# Mutating a nanobody against a Streptomyces I36 family protein

The target is a peptidase inhibitor family I36 protein from *Streptomyces xanthochromogenes*, and the sequence used here may be a single domain of it. The site is made mostly of loops, with a small contribution from strands, and mixes aromatic side chains with acidic ones. The binder is a 113-residue nanobody, numbered sequentially along its chain rather than by an antibody convention.

Target sequence: MTGVAGVSPSEGCTPGYFCIYTGTDYTGTMFRMYHCAEYNLNNWNGVGSWINDNTGGAHALIQDRNYNTLVDTDPTNNWYNGSYNFAPAWHVKAC

Starting nanobody: DVQLVESGGGLVQPGGSLRLSCAASESDFSLYIMAWYRQGPGEQRELVAVIISGGRTGYADSVKGRFTISRDNAKNMVYLLMSNLRPEDTAVYYCNRIGGSPWGQGTQVTVSS

This is the structural model for those sequences.
Amino acid sequence: MTGVAGVSPSEGCTPGYFCIYTGTDYTGTMFRMYHCAEYNLNNWNGVGSWINDNTGGAHALIQDRNYNTLVDTDPTNNWYNGSYNFAPAWHVKAC
Amino acid sequence: DVQLVESGGGLVQPGGSLRLSCAASESDFSLYIMAWYRQGPGEQRELVAVIISGGRTGYADSVKGRFTISRDNAKNMVYLLMSNLRPEDTAVYYCNRIGGSPWGQGTQVTVSS
Repeated sequence: MTGVAGVSPSEGCTPGYFCIYTGTDYTGTMFRMYHCAEYNLNNWNGVGSWINDNTGGAHALIQDRNYNTLVDTDPTNNWYNGSYNFAPAWHVKAC
Repeated sequence: DVQLVESGGGLVQPGGSLRLSCAASESDFSLYIMAWYRQGPGEQRELVAVIISGGRTGYADSVKGRFTISRDNAKNMVYLLMSNLRPEDTAVYYCNRIGGSPWGQGTQVTVSS
């Protein structure tokens, strides 16, 4: 079902995390990713939302099936999007 | 569980100002991203403004330059200062913790033309 491999749904986006949501405007089920690692997205076939609440300026990359960067998120300049189409997204590199 | 109580709404003329308040009873308030949403008559609820724990803010395009979100972590409060109000800002306004809190009753803002 819709999710992030190895990550349970969570409550609230907190400092140090990159967070993605199944619904627009930060609604629905939320997954937050703390570790600097590659995560695989499962069944993200619609419009959701994301926030980069990382500390230390860390970027998080939303990537397609071939690991090409679709969005380069940045906790300073490009840190949120309330309406993002995750259909082409297959991976997140959370740093 | 978080409990959020919105207040400060009312009837104002176009061009007027209001300050909305959101009181939270959550012990971890300072850690969470807080936001204001609104729902106009016959419309879906939409995000208005967002503020992270460190104070960085984001706004919907329709309110940029007119609305200011702020927070007081010591008092567990979030505020929305609304200026230069327009009839299209008429809505019930809700505060919410992004990613988990139940919706409160909201506070009605009515801007009459």

All the structures and effects described here are computed, from predicted complexes assessed at their interface, and none has been measured.

In the starting model, the binder's CDR1 lays Tyr32 against target Gly12 and Thr14, and Ile33 against target Cys13, Ile51 and Asp53. CDR2 meets target Pro75, Trp79 and Tyr80, while framework residues Tyr37 and Leu47 reach the target around Asp25 and Tyr26. In CDR3, Arg97 forms a salt bridge with target Glu11, followed by close contacts from Ile98 and Gly99. Each candidate is made from the best design so far and compared with it.

## 1. T57I

T57I, in CDR2, leaves predicted affinity about the same. Binder Thr57 only grazes target Trp79, and isoleucine does likewise. Replacing a hydroxyl with hydrocarbon seems to offer little where the contact is so slight, and the starting design stays.

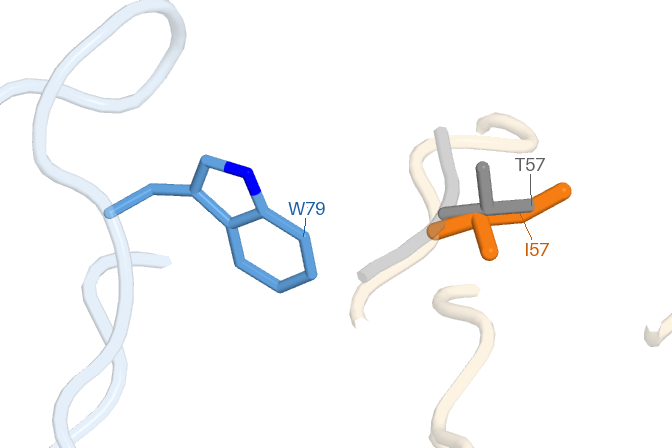
T57I beside target Trp79, with the old side chain in gray, the new one in orange and target residues in blue. Throughout, dashed lines are the polar contacts of just the one model drawn; only those that persist from model to model count as bonds in the text.

## 2. G58D and I98R

Together, G58D in CDR2 and I98R in CDR3 are predicted to destabilize the complex. Binder Gly58 lies at the edge of target Trp79 and Tyr80, and Ile98 packs against target Tyr21, Tyr26 and Ile51. The candidate has no reliable pose, so its contacts are unknown. Both mutations put charge beside hydrophobic surfaces, and either could be responsible. Neither is kept.

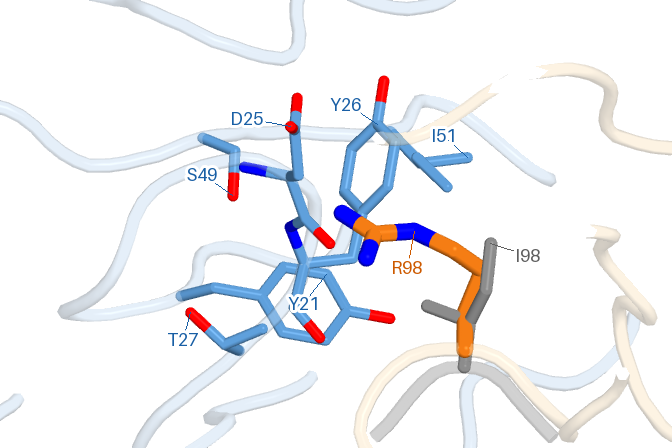
I98R, laid onto the earlier design's pose, near target Tyr21, Asp25, Tyr26 and Ile51.

## 3. Y59V

With Y59V in CDR2, predicted affinity is essentially unchanged. The backbone hydrogen bond from binder Tyr59 to target Tyr80 gives way to a faint contact. Elsewhere, binder Leu31 settles on target Pro15, and Arg56 gains a hydrogen bond to the backbone of target Thr76. These shifts may offset one another, and the mutation is not retained.

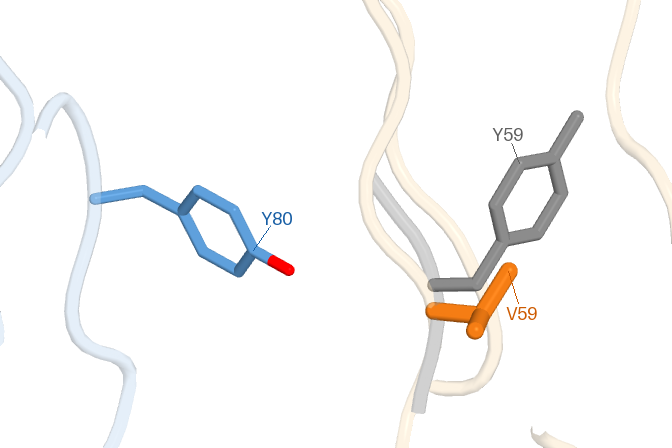
Y59V next to target Tyr80.

## 4. G99R

The CDR3 mutation G99R is predicted to bind worse. Binder Gly99 makes a backbone-to-backbone hydrogen bond with target Gly12, and with arginine there the model finds no convincing placement for the nanobody. Such a close approach of main chains probably leaves little room for a long side chain, even a positive one near target Glu11. Glycine stays.

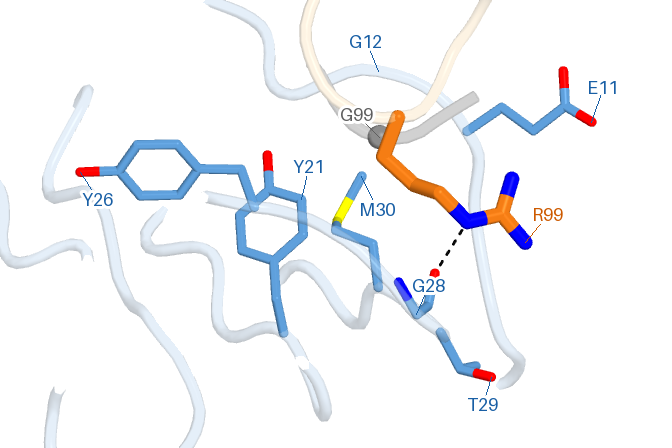
G99R near target Glu11, Gly12, Tyr21 and Tyr26.

## 5. I33A

I33A, in CDR1, has no clear effect on predicted affinity. Alanine gives up the isoleucine's packing on target Cys13, Ile51 and Asp53, but its backbone hydrogen bonds to that of Cys13, and binder Ile52 now packs on target Asp53. The smaller residue may permit a closer approach that repays the lost packing. The starting design is still the best so far.

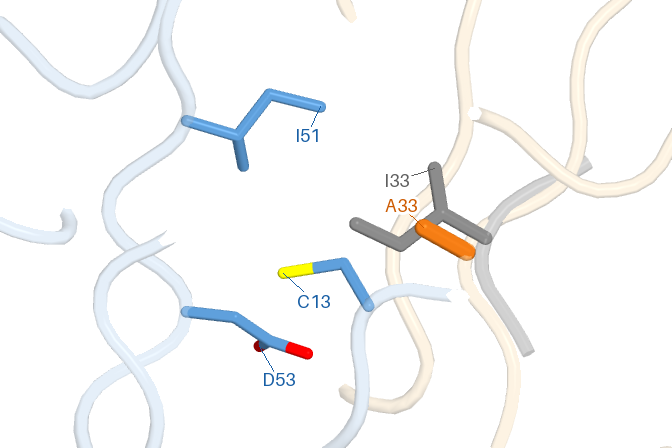
I33A with target Cys13, Ile51 and Asp53.

## 6. Y32R

Predicted affinity is lower with Y32R in CDR1. Binder Tyr32 rests on target Gly12 and Thr14, whereas the arginine candidate cannot be positioned with confidence. A flat ring plausibly covers this stretch of loop better than a flexible, charged chain does. The mutation is dropped.

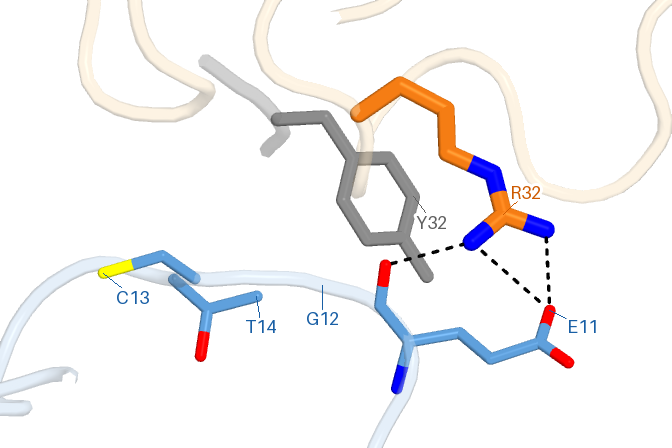
Y32R beside the target segment from Glu11 to Thr14.

## 7. Y59D

The candidate carrying Y59D in CDR2 is predicted to bind about as well as the starting design. Aspartate keeps the hydrogen bond to target Tyr80, which is made by the binder's backbone and needs no particular side chain. Taken with the valine result, this suggests that the ring of Tyr59 contributes little. Nothing is carried forward.

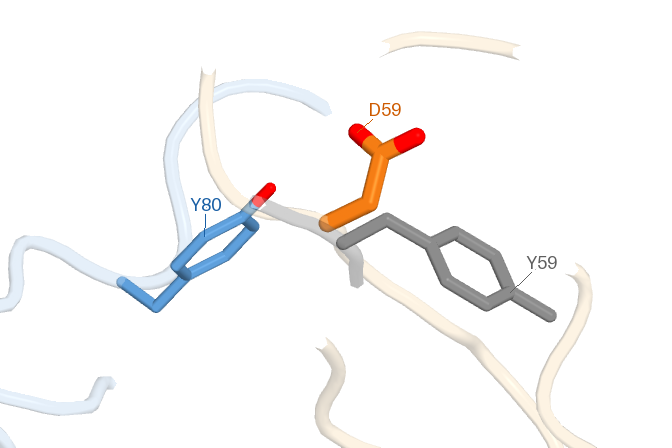
Y59D next to target Tyr80.

## 8. S53K

S53K, in CDR2, is predicted to destabilize the complex. Binder Ser53 only brushes target Pro15, yet with lysine no dependable pose emerges. So light a contact does not explain the loss, although a long, charged side chain may be hard to fit beside the proline. Serine is retained.

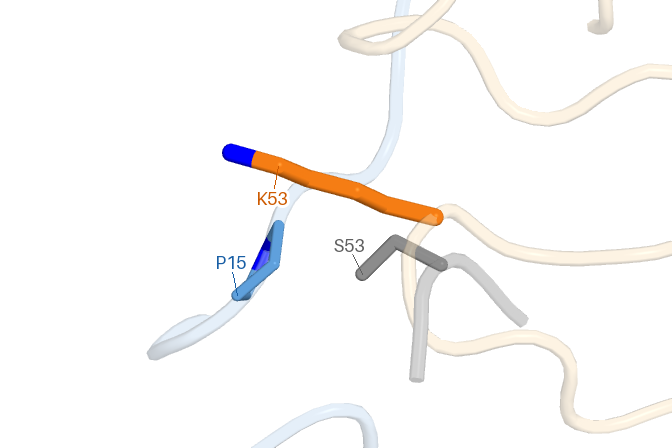
S53K near target Pro15.

## 9. I52N

With I52N in CDR2, predicted affinity is much higher. Binder Ile52 packs on target Trp79; asparagine preserves that packing and adds a hydrogen bond to target Asp53. An amide of similar size seems well suited to a spot bordered by both an aromatic ring and a carboxylate.

The surrounding interface shifts too. Binder Ile33 gains packing on target Trp79, Val50 packs on target Tyr80, and Arg56 hydrogen bonds to the backbone of the target's own Asn52. Meanwhile binder Tyr32 loses its packing on target Gly12 and Thr14, and Tyr37 its hydrogen bond to the backbone of target Asp25. The gain may therefore reflect a reseating of the nanobody as well as the new bond. This candidate becomes the best design so far.

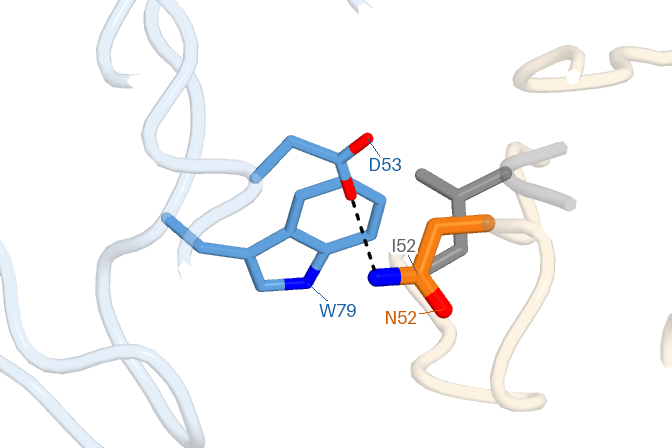
I52N with target Asp53 and Trp79.

## 10. L31I

L31I, in CDR1, is predicted to bind worse. Leucine and isoleucine both skim target Cys13, Thr14 and Pro15. Farther away, binder Leu47 gains packing on target Tyr26, while Arg56 loses its hydrogen bond to the backbone of target Asn52. That loss may matter, but the local contacts offer no explanation. Leu31 stays.

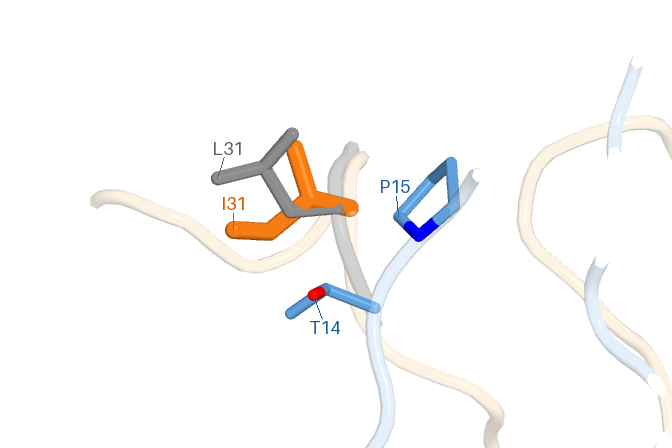
L31I beside target Thr14 and Pro15.

## 11. I33K and S53F

Combining I33K in CDR1 with S53F in CDR2 is predicted to destabilize the complex severely. Binder Ile33 now packs among target Cys13, Ile51, Asp53 and Trp79, and Ser53 sits at the fringe of target Pro15. The double mutant yields no trustworthy pose. Lysine may bring charge into a largely nonpolar contact, and phenylalanine may crowd the proline, but their effects cannot be separated. Both are discarded.

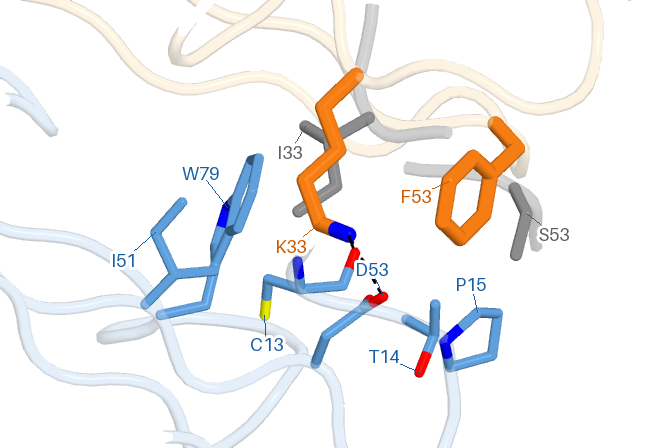
I33K and S53F near target Cys13, Pro15, Ile51, Asp53 and Trp79.

## 12. M34R and T57I

The pair M34R in CDR1 and T57I in CDR2 is predicted to stabilize the complex. Neither methionine nor arginine at binder position 34 makes a persistent contact with the target. Thr57, which in this background hydrogen bonds through its backbone to target Trp79, becomes an isoleucine that merely grazes it. Binder Leu47 gains packing on target Tyr80.

These contacts do not readily account for the improvement, which may be indirect. T57I alone made no difference earlier, but that was before I52N, so neither mutation can take the credit. Both go forward in the new best design so far.

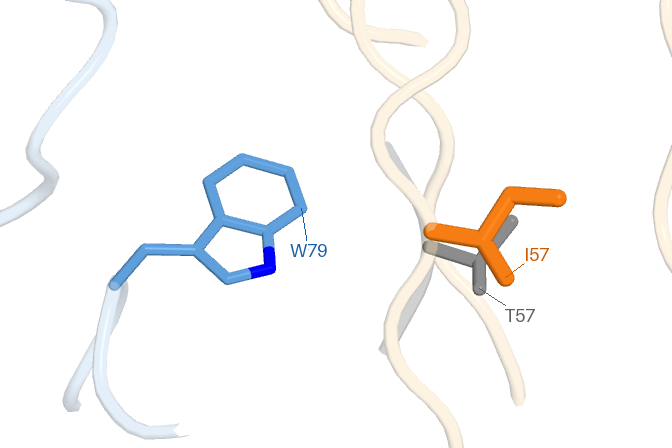
T57I beside target Trp79.

## 13. G58S

Predicted affinity is lower for G58S in CDR2. Binder Gly58 has only marginal contact with target Trp79 and Tyr80, whereas serine hydrogen bonds to the former and packs on the latter. However, neighboring Tyr59 loses its backbone hydrogen bond to target Tyr80. Even a small side chain may disturb how this part of the binder lies against the target, so added contacts need not mean a better fit. Glycine is kept.

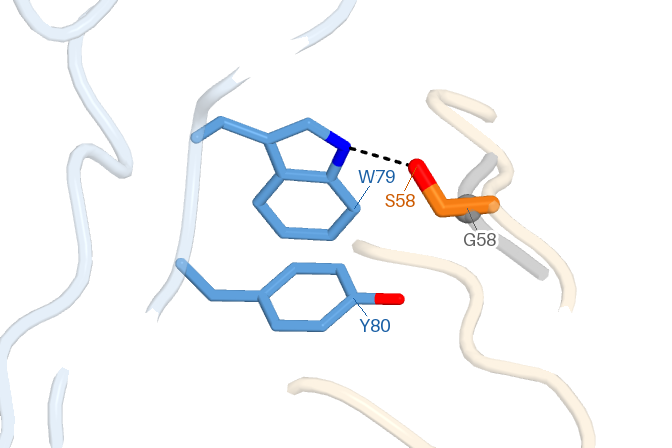
G58S with target Trp79 and Tyr80.

## 14. N52H and R56Y

With both N52H and R56Y in CDR2, the nanobody is predicted to bind much worse. Histidine keeps the hydrogen bond to target Asp53 and the packing on Trp79, while also packing on Asp53 and bonding to the backbone of target Asn52. Binder Ser53 gains a hydrogen bond to target Asp53 too. Tyrosine keeps Arg56's packing on target Pro75 and Trp79 and adds Thr76, but lacks its hydrogen bonds to the backbone of target Asn52 and Asn54.

Losing those bonds, losing a positive charge near target Asp53, or straining to fit the new rings could each contribute. The contacts do not settle it, and both mutations are rejected.

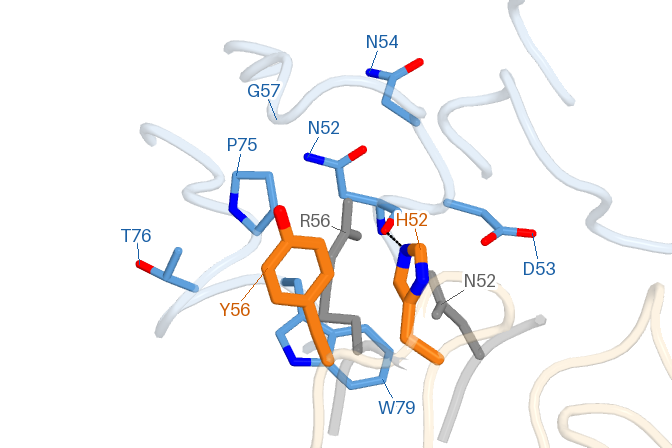
N52H and R56Y among target Asn52, Asp53, Asn54, Pro75, Thr76 and Trp79.

## 15. N52S

N52S, in CDR2, is predicted to destabilize the complex. Serine still packs on target Trp79, but the hydrogen bond to target Asp53 disappears, probably because the shorter side chain cannot reach. This supports the idea that the bond is part of asparagine's advantage over isoleucine. Binder Asn52 remains.

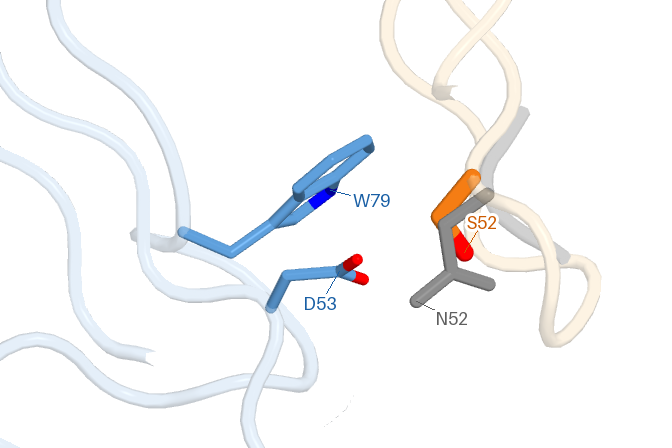
N52S with target Asp53 and Trp79.

## 16. V50W

V50W, in CDR2, is predicted to bind better. Binder Val50 packs on target Trp79 and Tyr80, and tryptophan keeps both while extending to target Tyr26. Its broad indole ring seems to suit this group of aromatics, bridging separate loops of the target.

Binder Leu47 moves from target Tyr80 to Tyr26, Arg56 gains packing on target Thr76, and Arg97 adds a hydrogen bond to the backbone of target Glu11. Binder Ile33 gives up its packing on target Asp53 and Trp79. The candidate becomes the best design so far.

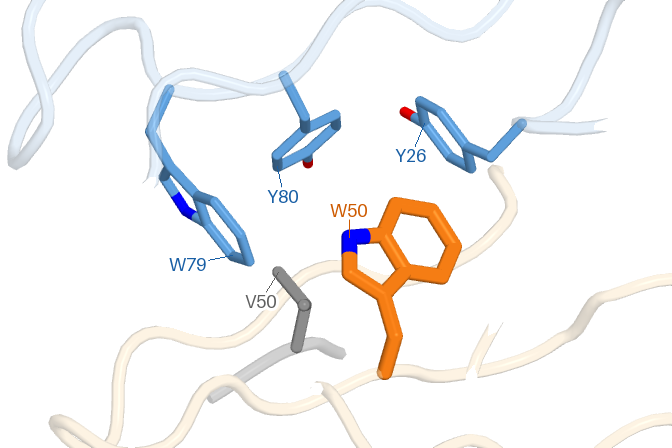
V50W among target Tyr26, Trp79 and Tyr80.

## 17. R56K and Y59F

Making R56K and Y59F together in CDR2 leaves predicted affinity much as it was. Lysine packs on target Thr76 and Trp79 just as arginine does, and phenylalanine, like tyrosine, now only skirts target Tyr80. The conservative swaps apparently preserve what matters, perhaps including a long, positive side chain at binder position 56. Neither is adopted.

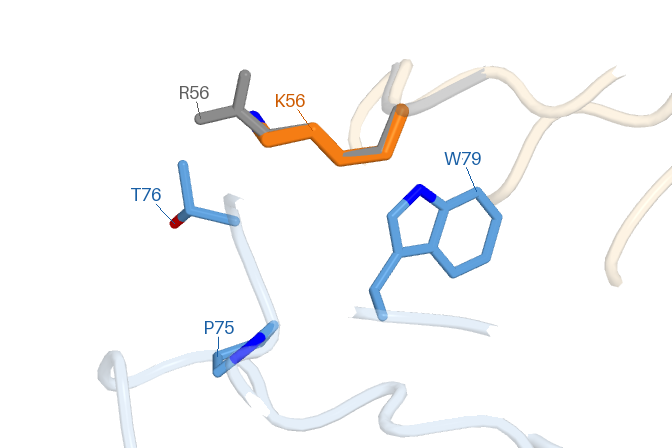
R56K near target Pro75, Thr76 and Trp79.

## 18. I98R

On its own, I98R in CDR3 gives a much lower predicted affinity. Binder Ile98 packs on target Tyr26, and with arginine the model again cannot place the nanobody reliably. A compact hydrophobic residue probably fits here where a long, charged one does not. This mutation could thus have been enough to explain the loss when it was paired with G58D, though that does not clear the aspartate. Isoleucine stays.

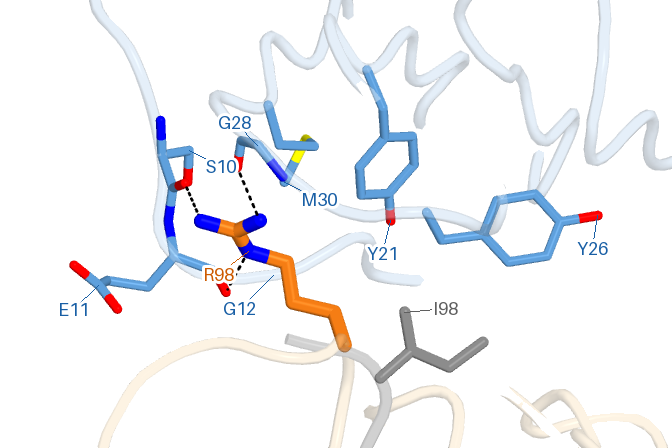
I98R near target Glu11, Gly12, Tyr21 and Tyr26.

## The resulting design

The best design overall is candidate 16, which carries M34R, V50W, I52N and T57I. It is predicted to bind much better than the starting nanobody, and its interface is modelled with confidence.

Final sequence: DVQLVESGGGLVQPGGSLRLSCAASESDFSLYIRAWYRQGPGEQRELVAWINSGGRIGYADSVKGRFTISRDNAKNMVYLLMSNLRPEDTAVYYCNRIGGSPWGQGTQVTVSS

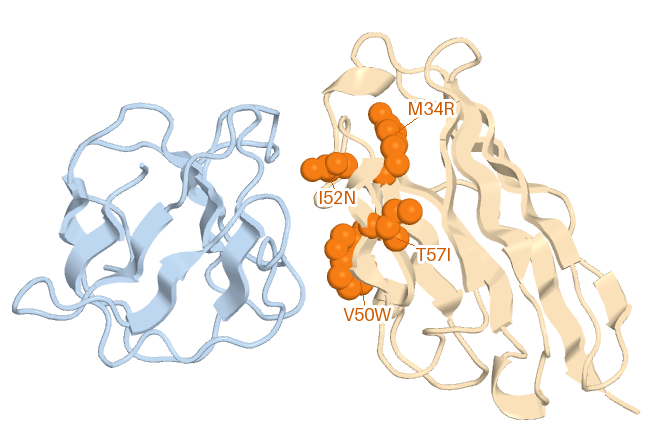
The whole final complex, with the target in pale blue, the binder in pale orange and the side chains that differ from the start as orange spheres.

## What this target wants from a binder

The predictions favor covering the target's Tyr26, Trp79 and Tyr80 while meeting its acidic residues with polar partners. That means a large aromatic at binder position 50, with hydrophobic Leu47 and Ile98 also resting on target Tyr26. At position 52 they favor asparagine, which can both lie on target Trp79 and hydrogen bond to target Asp53. Binder Arg97 pairs with target Glu11, although it was never varied. A long, basic residue at position 56 packs on target Thr76 and Trp79.

In CDR1, Leu31, Tyr32 and Ile33 rest on target Pro15, Thr14 and Ile51, respectively. Position 33 tolerates alanine in the starting design, and position 59 accepts quite different side chains. Arg34 and Ile57 help only as a tested pair, for reasons that remain unclear.

The predictions argue against arginine at binder positions 32, 98 and 99, lysine at 53, isoleucine at 31 and serine at 52. They also favor keeping glycine at 58 and 99, where the binder's main chain runs close to the target and added side chains seem to cost more than they bring.